The helical face of this PE domain-containing protein from Actinomycetes poses a problem of mixed chemistry. Acidic and basic side chains lie among small polar and hydrophobic groups, and a binder must compensate for the water it strips from each charge it buries. The binder here is a nanobody (VHH).

Target sequence: MHSAGPGGYRFEPGTVAALISRWEDVLHGLQSDQKVQEMALASAQPPSPDPPAVEQARLVQASLQRCIDHNVSMQRQAYAYINALKKATGTYTQHDAEVADALGKVNPGNSAPGGIYQ

Starting nanobody: QVQLQESGGGLVQPGGSLRLSCAASGDIFRIYDTGWYRQAPGHQRELVAVKRYKGSDLYTESVKGRFTISRDNARKMVYLQMNSLKPEDTAVYYCNADVRLRDGGIYEFYNYWGQGTQVTVSS

Folding the sequences together gives this model.
Amino acid sequence: MHSAGPGGYRFEPGTVAALISRWEDVLHGLQSDQKVQEMALASAQPPSPDPPAVEQARLVQASLQRCIDHNVSMQRQAYAYINALKKATGTYTQHDAEVADALGKVNPGNSAPGGIYQ
Amino acid sequence: QVQLQESGGGLVQPGGSLRLSCAASGDIFRIYDTGWYRQAPGHQRELVAVKRYKGSDLYTESVKGRFTISRDNARKMVYLQMNSLKPEDTAVYYCNADVRLRDGGIYEFYNYWGQGTQVTVSS
């Protein structure tokens, strides 16, 4: 039976580091997929001004936007999980807090020059 | 600390070619997606090409077949070969990279931009 207190579940240090690394790779994969989805959204224009073509394009755009929103939600969850692991092992830093705060703001796929931290 | 430095921009005639280079420096553990974006005056910055860490490369529609992105992981370089250049390709081109930094066994990641290099296509 696993004990369910804050910090009550024991981890080997190497095991937690590997877990964090795997989840950070997942996070980067989600960020990469967001670029694909945003490019698809930008390309989802009607092929003609005909009302049926315009309506079909609108439906495709709405679907892509929902996929993007879901992807961003997964990124936020991945960050929350990574940060919980870092806090449990005493490796959470001010940098991690700054990244979490920046991700909580709407990210349209553009970042400031020099990364999230300036 | 990571820096991205672009080079290879300049003035070229329509139909000509340029090769942009982007050098990444710093204490980098891993480079994920790298790519090129561009911004023309009065326009929003747009994605041009991305070398994906996993998956196929991405290109915006207007450059497919003309531009090729490539990467030299050993030298931490990313390149954009631009062929059959058109006046519409005139813009400042920015290198972008998602990286993980090495920090004594703690890994951190950042998204970095270069300062940009001007590409001008005119007769």

All structures and binding outcomes described here come from computational prediction, and none from measurement. Residues are numbered sequentially along each chain, without an antibody numbering scheme. Each round makes a substitution in the incumbent, the best design so far, and is judged against it.

Round 1 makes Y53R in CDR2, where the tyrosine has no consistent contact with the target. The bottom line on Y53R is essentially unaffected predicted binding, and the starting design remains the incumbent. Arg53 finds no partner either. The pose shifts and the backbone of binder Tyr107 gains a hydrogen bond to target Lys86, without evident benefit.

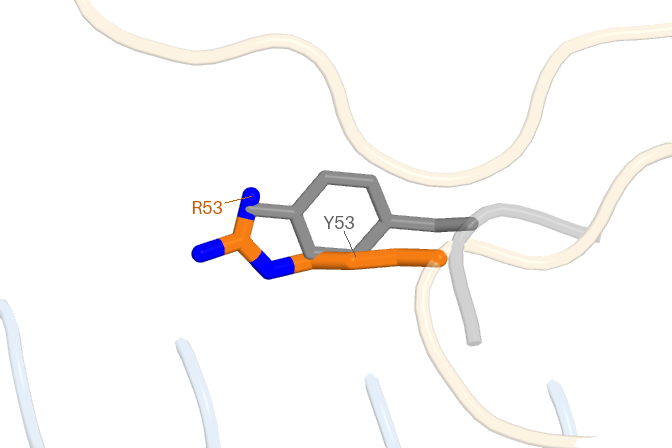
Y53R is shown with the old side chain in gray and the new in orange; target residues, blue in the close-ups, are here too distant to be drawn. The close-ups each come from a single predicted structure, whose polar contacts are dashed; the text follows the consensus of the predictions, so the two can differ.

Round 2 makes Y32R in CDR1, replacing a tyrosine that hydrogen-bonds to target Asp25 and rests against His28. Following Y32R, predicted binding is reduced, and the tyrosine stays. The variant cannot be placed reliably on the target. Although arginine could in principle pair with Asp25, its flexible chain may be a poor substitute for a ring against His28.

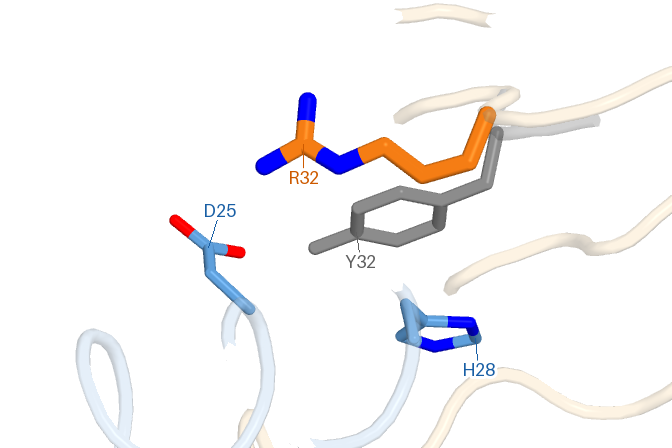
Y32R is overlaid on the earlier design's pose, beside target Asp25 and His28.

Round 3 makes S56R at a CDR2 serine with no persistent target contact. For S56R, predicted binding is about steady, and the incumbent stands. The pose shifts, but Arg56 also fails to engage, which suggests that its added length and charge have nothing to act on.

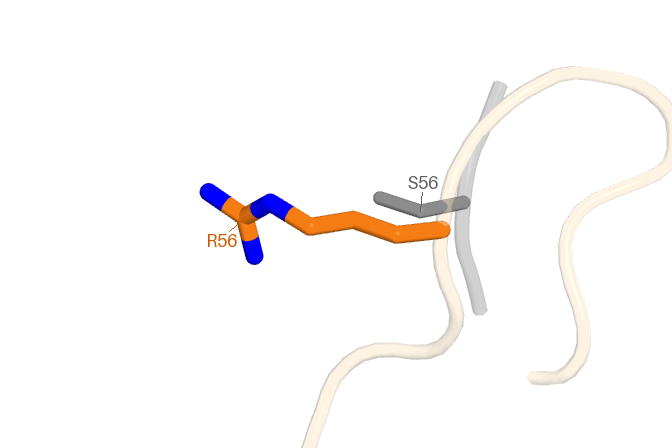
S56R is shown with no target residue near enough to be drawn.

Round 4 makes Y32H at the CDR1 tyrosine that contacts target Asp25 and His28. The net result for Y32H is little change in modelled binding, so it is not adopted. His32 still lies against His28 but loses the hydrogen bond, while in the shifted pose binder Arg100 forms a salt bridge with Asp25. The retained ring and the new ion pair may together cover the loss.

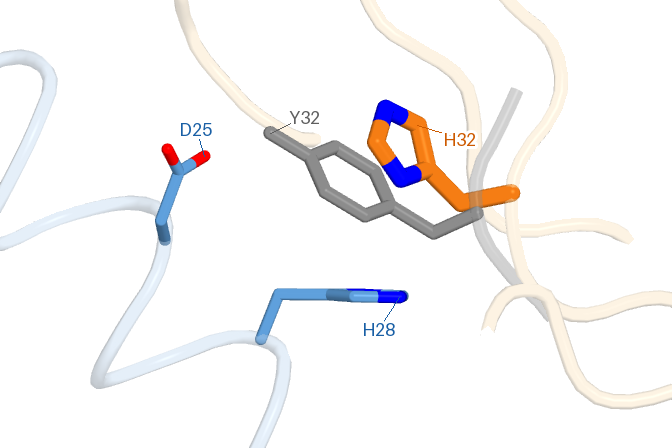
Y32H is shown with target Asp25 and His28.

Round 5 makes D33G in CDR1. The aspartate presses against target Ser32, hydrogen-bonds to it and forms a salt bridge with Lys35. Following D33G, computed binding is reduced, and the aspartate is kept. No dependable pose emerges. Loss of the carboxylate that serves both partners is the likely cause, and glycine may also loosen the loop.

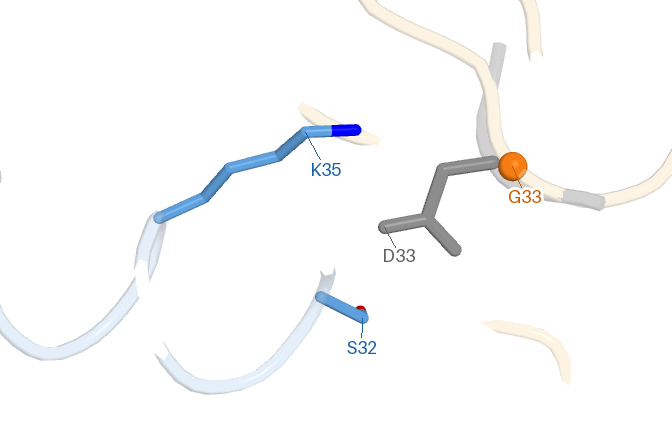
D33G is overlaid on the earlier design's pose, with target Ser32 and Lys35.

Round 6 makes R52N at a CDR2 arginine that hydrogen-bonds to target Ser32. For R52N, predicted binding is far lower, and the substitution is dropped. The variant has no well-defined placement. Asparagine may be too short to reach the helix, although one hydrogen bond hardly explains so large a loss.

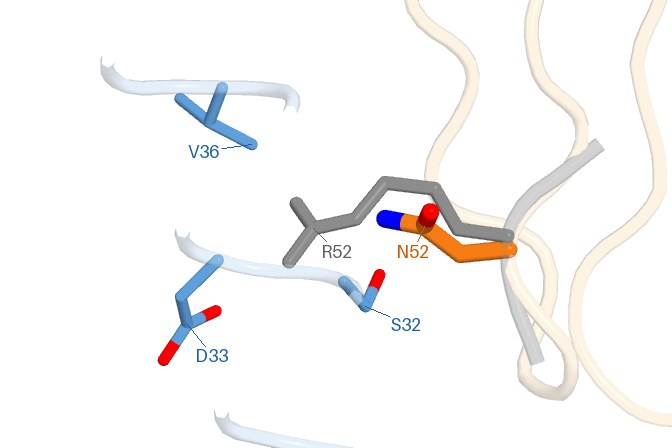
R52N is overlaid on the earlier design's pose, near Ser32, Asp33 and Val36 of the target.

Round 7 makes N111D in CDR3, where the asparagine only grazes target Ile116. On balance, N111D leaves predicted binding about the same, and the incumbent is unchanged. The pose shifts and Asp111 holds no stable contact, consistent with a peripheral position.

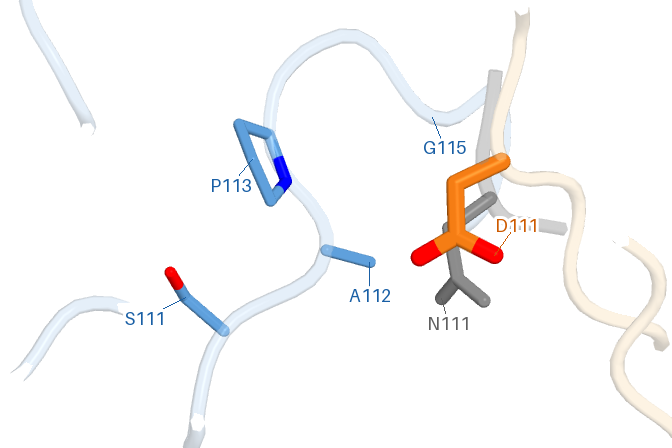
N111D is shown with target Ser111, Ala112, Pro113 and Gly115.

Round 8 makes F109L in CDR3, where the phenyl ring lies against target Leu27 and Tyr79. Following F109L, predicted binding is enhanced, and the variant becomes the incumbent. Leu109 merely brushes target Gln31 and Tyr79, so its own contacts do not explain the gain. A smaller hydrophobic side chain may let the surrounding loop settle more easily.

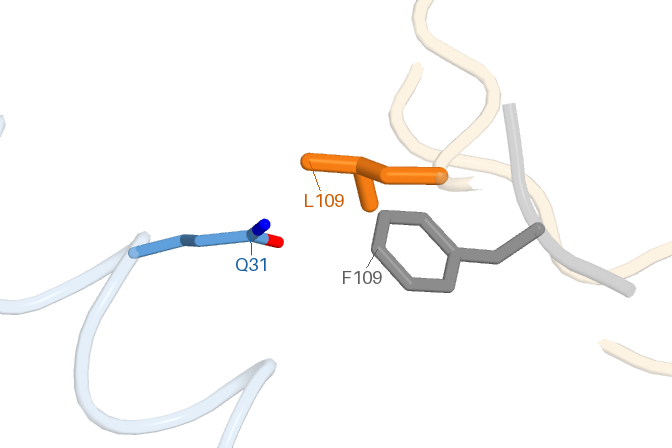
F109L is shown near target Gln31, with the earlier binder superposed on the variant's pose.

Round 9 makes Y32D, again replacing the CDR1 tyrosine that bonds to target Asp25 and leans on His28. For Y32D, modelled binding is lower, and the tyrosine is retained. Asp32 scarcely reaches His28. In the shifted pose, binder Ile106 meets target Ile20 and binder Glu108 pairs with target Lys86, but these gains apparently cannot offset losing the ring and bringing a negative charge toward Asp25.

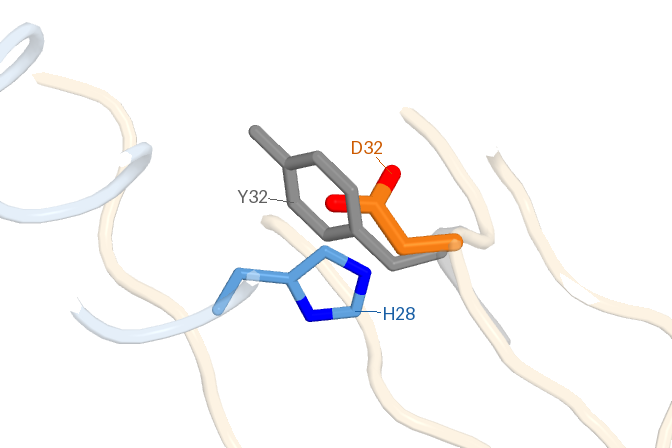
Y32D is shown beside target His28, with the earlier binder superposed on the variant's pose.

Round 10 makes R52V in CDR2. In this incumbent, the arginine only skims the target's Ser32, Asp33 and Val36. The verdict on R52V is poorer predicted binding, and it is set aside. The nanobody adopts a different pose, with Val52 against target Ala80. Taken with R52N, this suggests that arginine's length or charge helps orient the binder despite its light contacts.

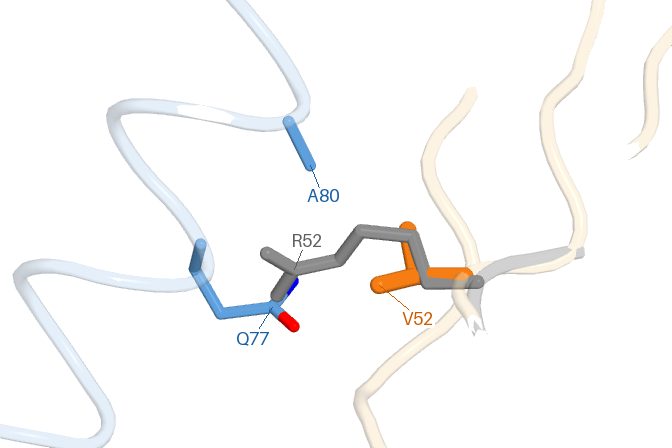
R52V is shown with target Gln77 and Ala80, with the earlier binder superposed on the variant's pose.

Round 11 makes D33S. This CDR1 aspartate now sits against target His28 while keeping its hydrogen bond to Ser32 and salt bridge to Lys35. Following D33S, predicted binding is sharply reduced, and the incumbent stands. No reliable complex is obtained. Serine can hydrogen-bond but is shorter and neutral, which points to a need for the carboxylate.

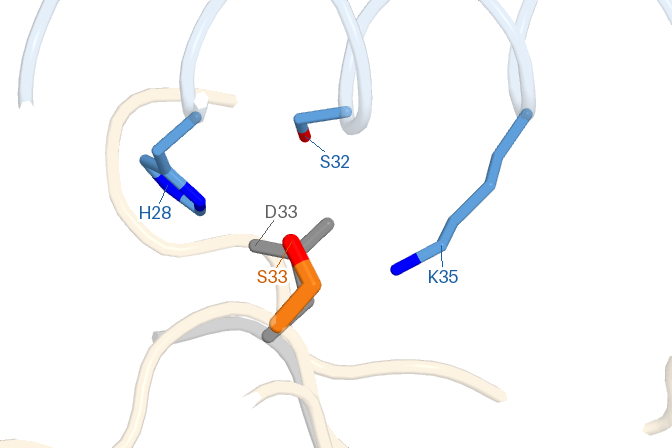
D33S is overlaid on the earlier design's pose, with target His28, Ser32 and Lys35.

Round 12 makes D33Y, presenting an aromatic ring where the aspartate meets target His28, Ser32 and Lys35. For D33Y, computed binding is much lower, and the aspartate again stays. The variant's placement is uncertain. Tyrosine may crowd the site, but what it shares with glycine and serine is the lack of a charge to match Lys35.

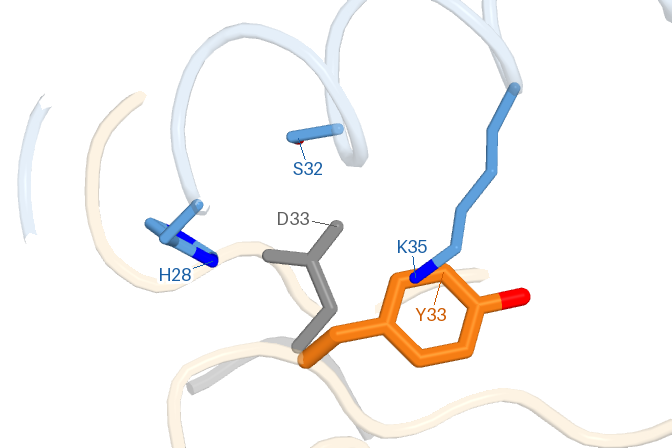
D33Y is overlaid on the earlier design's pose, beside target His28, Ser32 and Lys35.

Round 13 makes E108S at a CDR3 glutamate with no lasting target contact. The bottom line on E108S is improved predicted binding, making F109L/E108S the incumbent. Ser108 hydrogen-bonds to target Lys86. As the pose shifts, binder Ile106 reaches target Thr91, and binder Leu109 settles against target Glu24 with a backbone hydrogen bond. Exchanging an unpaired acid for a small hydroxyl group plausibly lets the loop approach Glu24 with less repulsion.

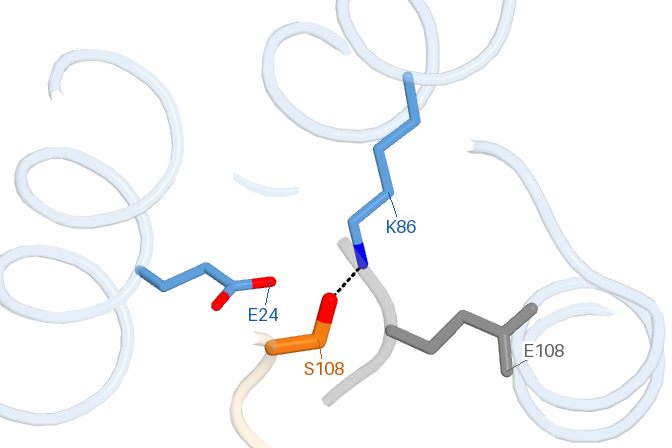
E108S is shown with target Glu24 and Lys86, with the earlier binder superposed on the variant's pose.

Round 14 makes I106E in CDR3, where isoleucine nestles among target Ala17, Ile20 and Thr91. Following I106E, modelled binding is reduced, and isoleucine is kept. Glu106 makes only glancing contact with target Thr91 and Thr93. In the shifted pose, target Asp96 gains a hydrogen bond from binder Ser108 but loses its contacts with binder Tyr110, and the backbone bond from Leu109 to target Glu24 disappears. This largely nonpolar patch probably offers a carboxylate little return for shedding its water.

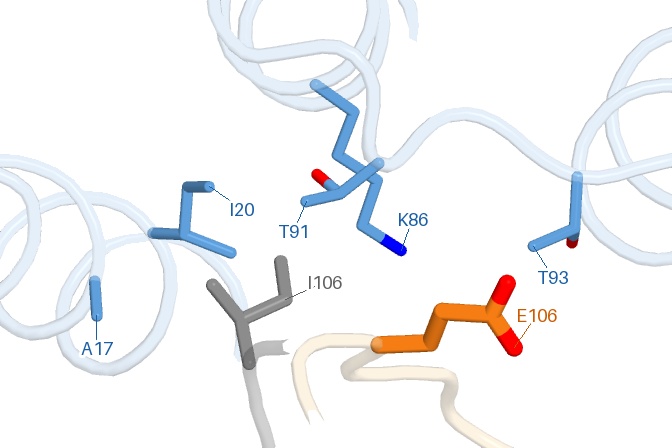
I106E is shown with target Ala17, Ile20, Lys86, Thr91 and Thr93.

Round 15 makes R100K in CDR3. The arginine lies against target Ser21, hydrogen-bonds to it and forms a salt bridge with Asp25. For R100K, predicted binding is higher, and F109L/E108S/R100K becomes the incumbent. Lys100 keeps both polar interactions without the packing against Ser21. Its compact charged tip may fit more easily, although the contacts alone do not account for the gain.

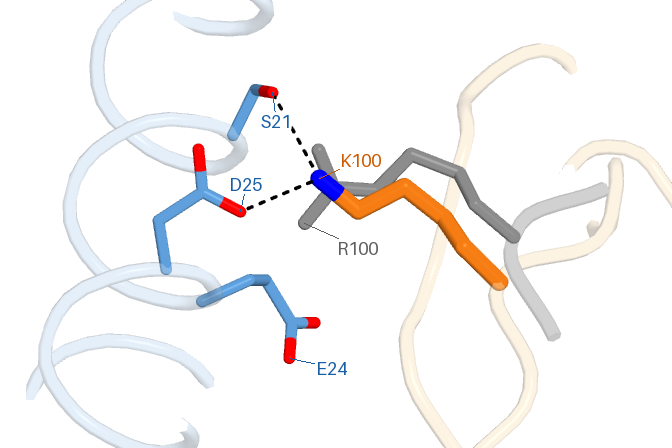
R100K is shown with target Ser21, Glu24 and Asp25.

Round 16 makes Y112T at a CDR3 tyrosine that hydrogen-bonds to target His95. The net result for Y112T is poorer predicted binding, and it is not carried forward. Thr112 holds no contact, probably because its hydroxyl cannot reach as far. The pose shifts, separating binder Val50 from target Lys35 and binder Asp103 from target Thr93. New contacts from binder Tyr107 to target Ser21 and Lys86, and from binder Leu109 to target Leu27, do not appear to compensate.

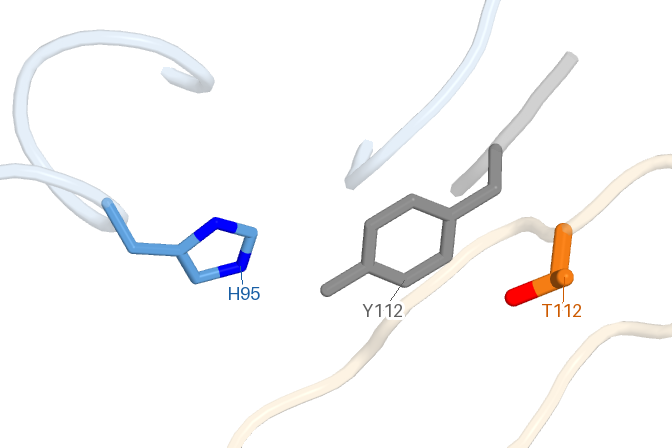
Y112T is shown beside target His95.

Round 17 makes L109F, restoring the original CDR3 residue. The leucine rests on target Glu24 and His28, and its backbone hydrogen-bonds to Glu24. Following L109F, predicted binding is greatly reduced, and leucine stays. Phe109 keeps those contacts and adds target Leu27 and Gln31, while binder Asp33 gains packing against target Ser32. However, target His28 loses its hydrogen bond to the backbone of binder Asp33, along with its hydrogen bond and packing with binder Asp98. The larger ring seems to win contacts at the expense of this polar network, in keeping with the result for F109L.

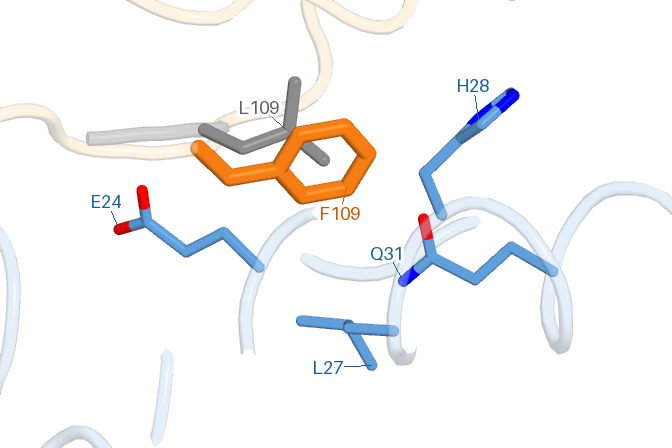
L109F is shown with target Glu24, Leu27, His28 and Gln31.

The best design overall is F109L/E108S/R100K, which has a confidently modelled interface and is predicted to bind far better than the starting nanobody.

Final sequence: QVQLQESGGGLVQPGGSLRLSCAASGDIFRIYDTGWYRQAPGHQRELVAVKRYKGSDLYTESVKGRFTISRDNARKMVYLQMNSLKPEDTAVYYCNADVKLRDGGIYSLYNYWGQGTQVTVSS

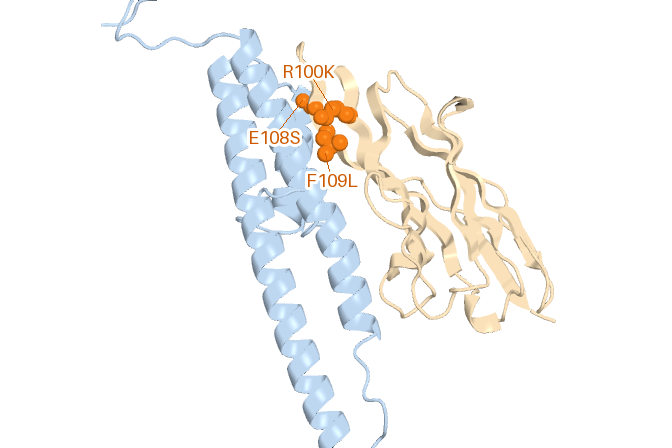
The whole final complex is shown with the target in pale blue, the binder in pale orange and the side chains that differ from the start as orange spheres.

The predictions favor a binder built around target His28 and Lys35. Carboxylates at binder positions 33 and 98 engage both, although only position 33 is tested directly. A ring at 32, tyrosine or histidine, lies against His28, and leucine at 109 appears to leave room for this network. Arginine is preferred at binder position 52, lysine at 100 opposite target Ser21 and Asp25, and serine at 108 beside target Lys86. A hydrophobic side chain at 106 suits the target patch around Ala17 and Ile20, while tyrosine at 112 reaches target His95. Untested supporting contacts include binder Leu47, Val50 and Leu58 around target Lys35, and binder Tyr110 against target His95, Asp96 and Val99.

The predictions disfavor removing the acid at binder position 33, replacing the ring at 32 with a charged chain, shortening 52 or 112, placing an acid at 106, and enlarging 109 to phenylalanine. The charges tried at the peripheral positions 53, 56 and 111 bring no predicted benefit.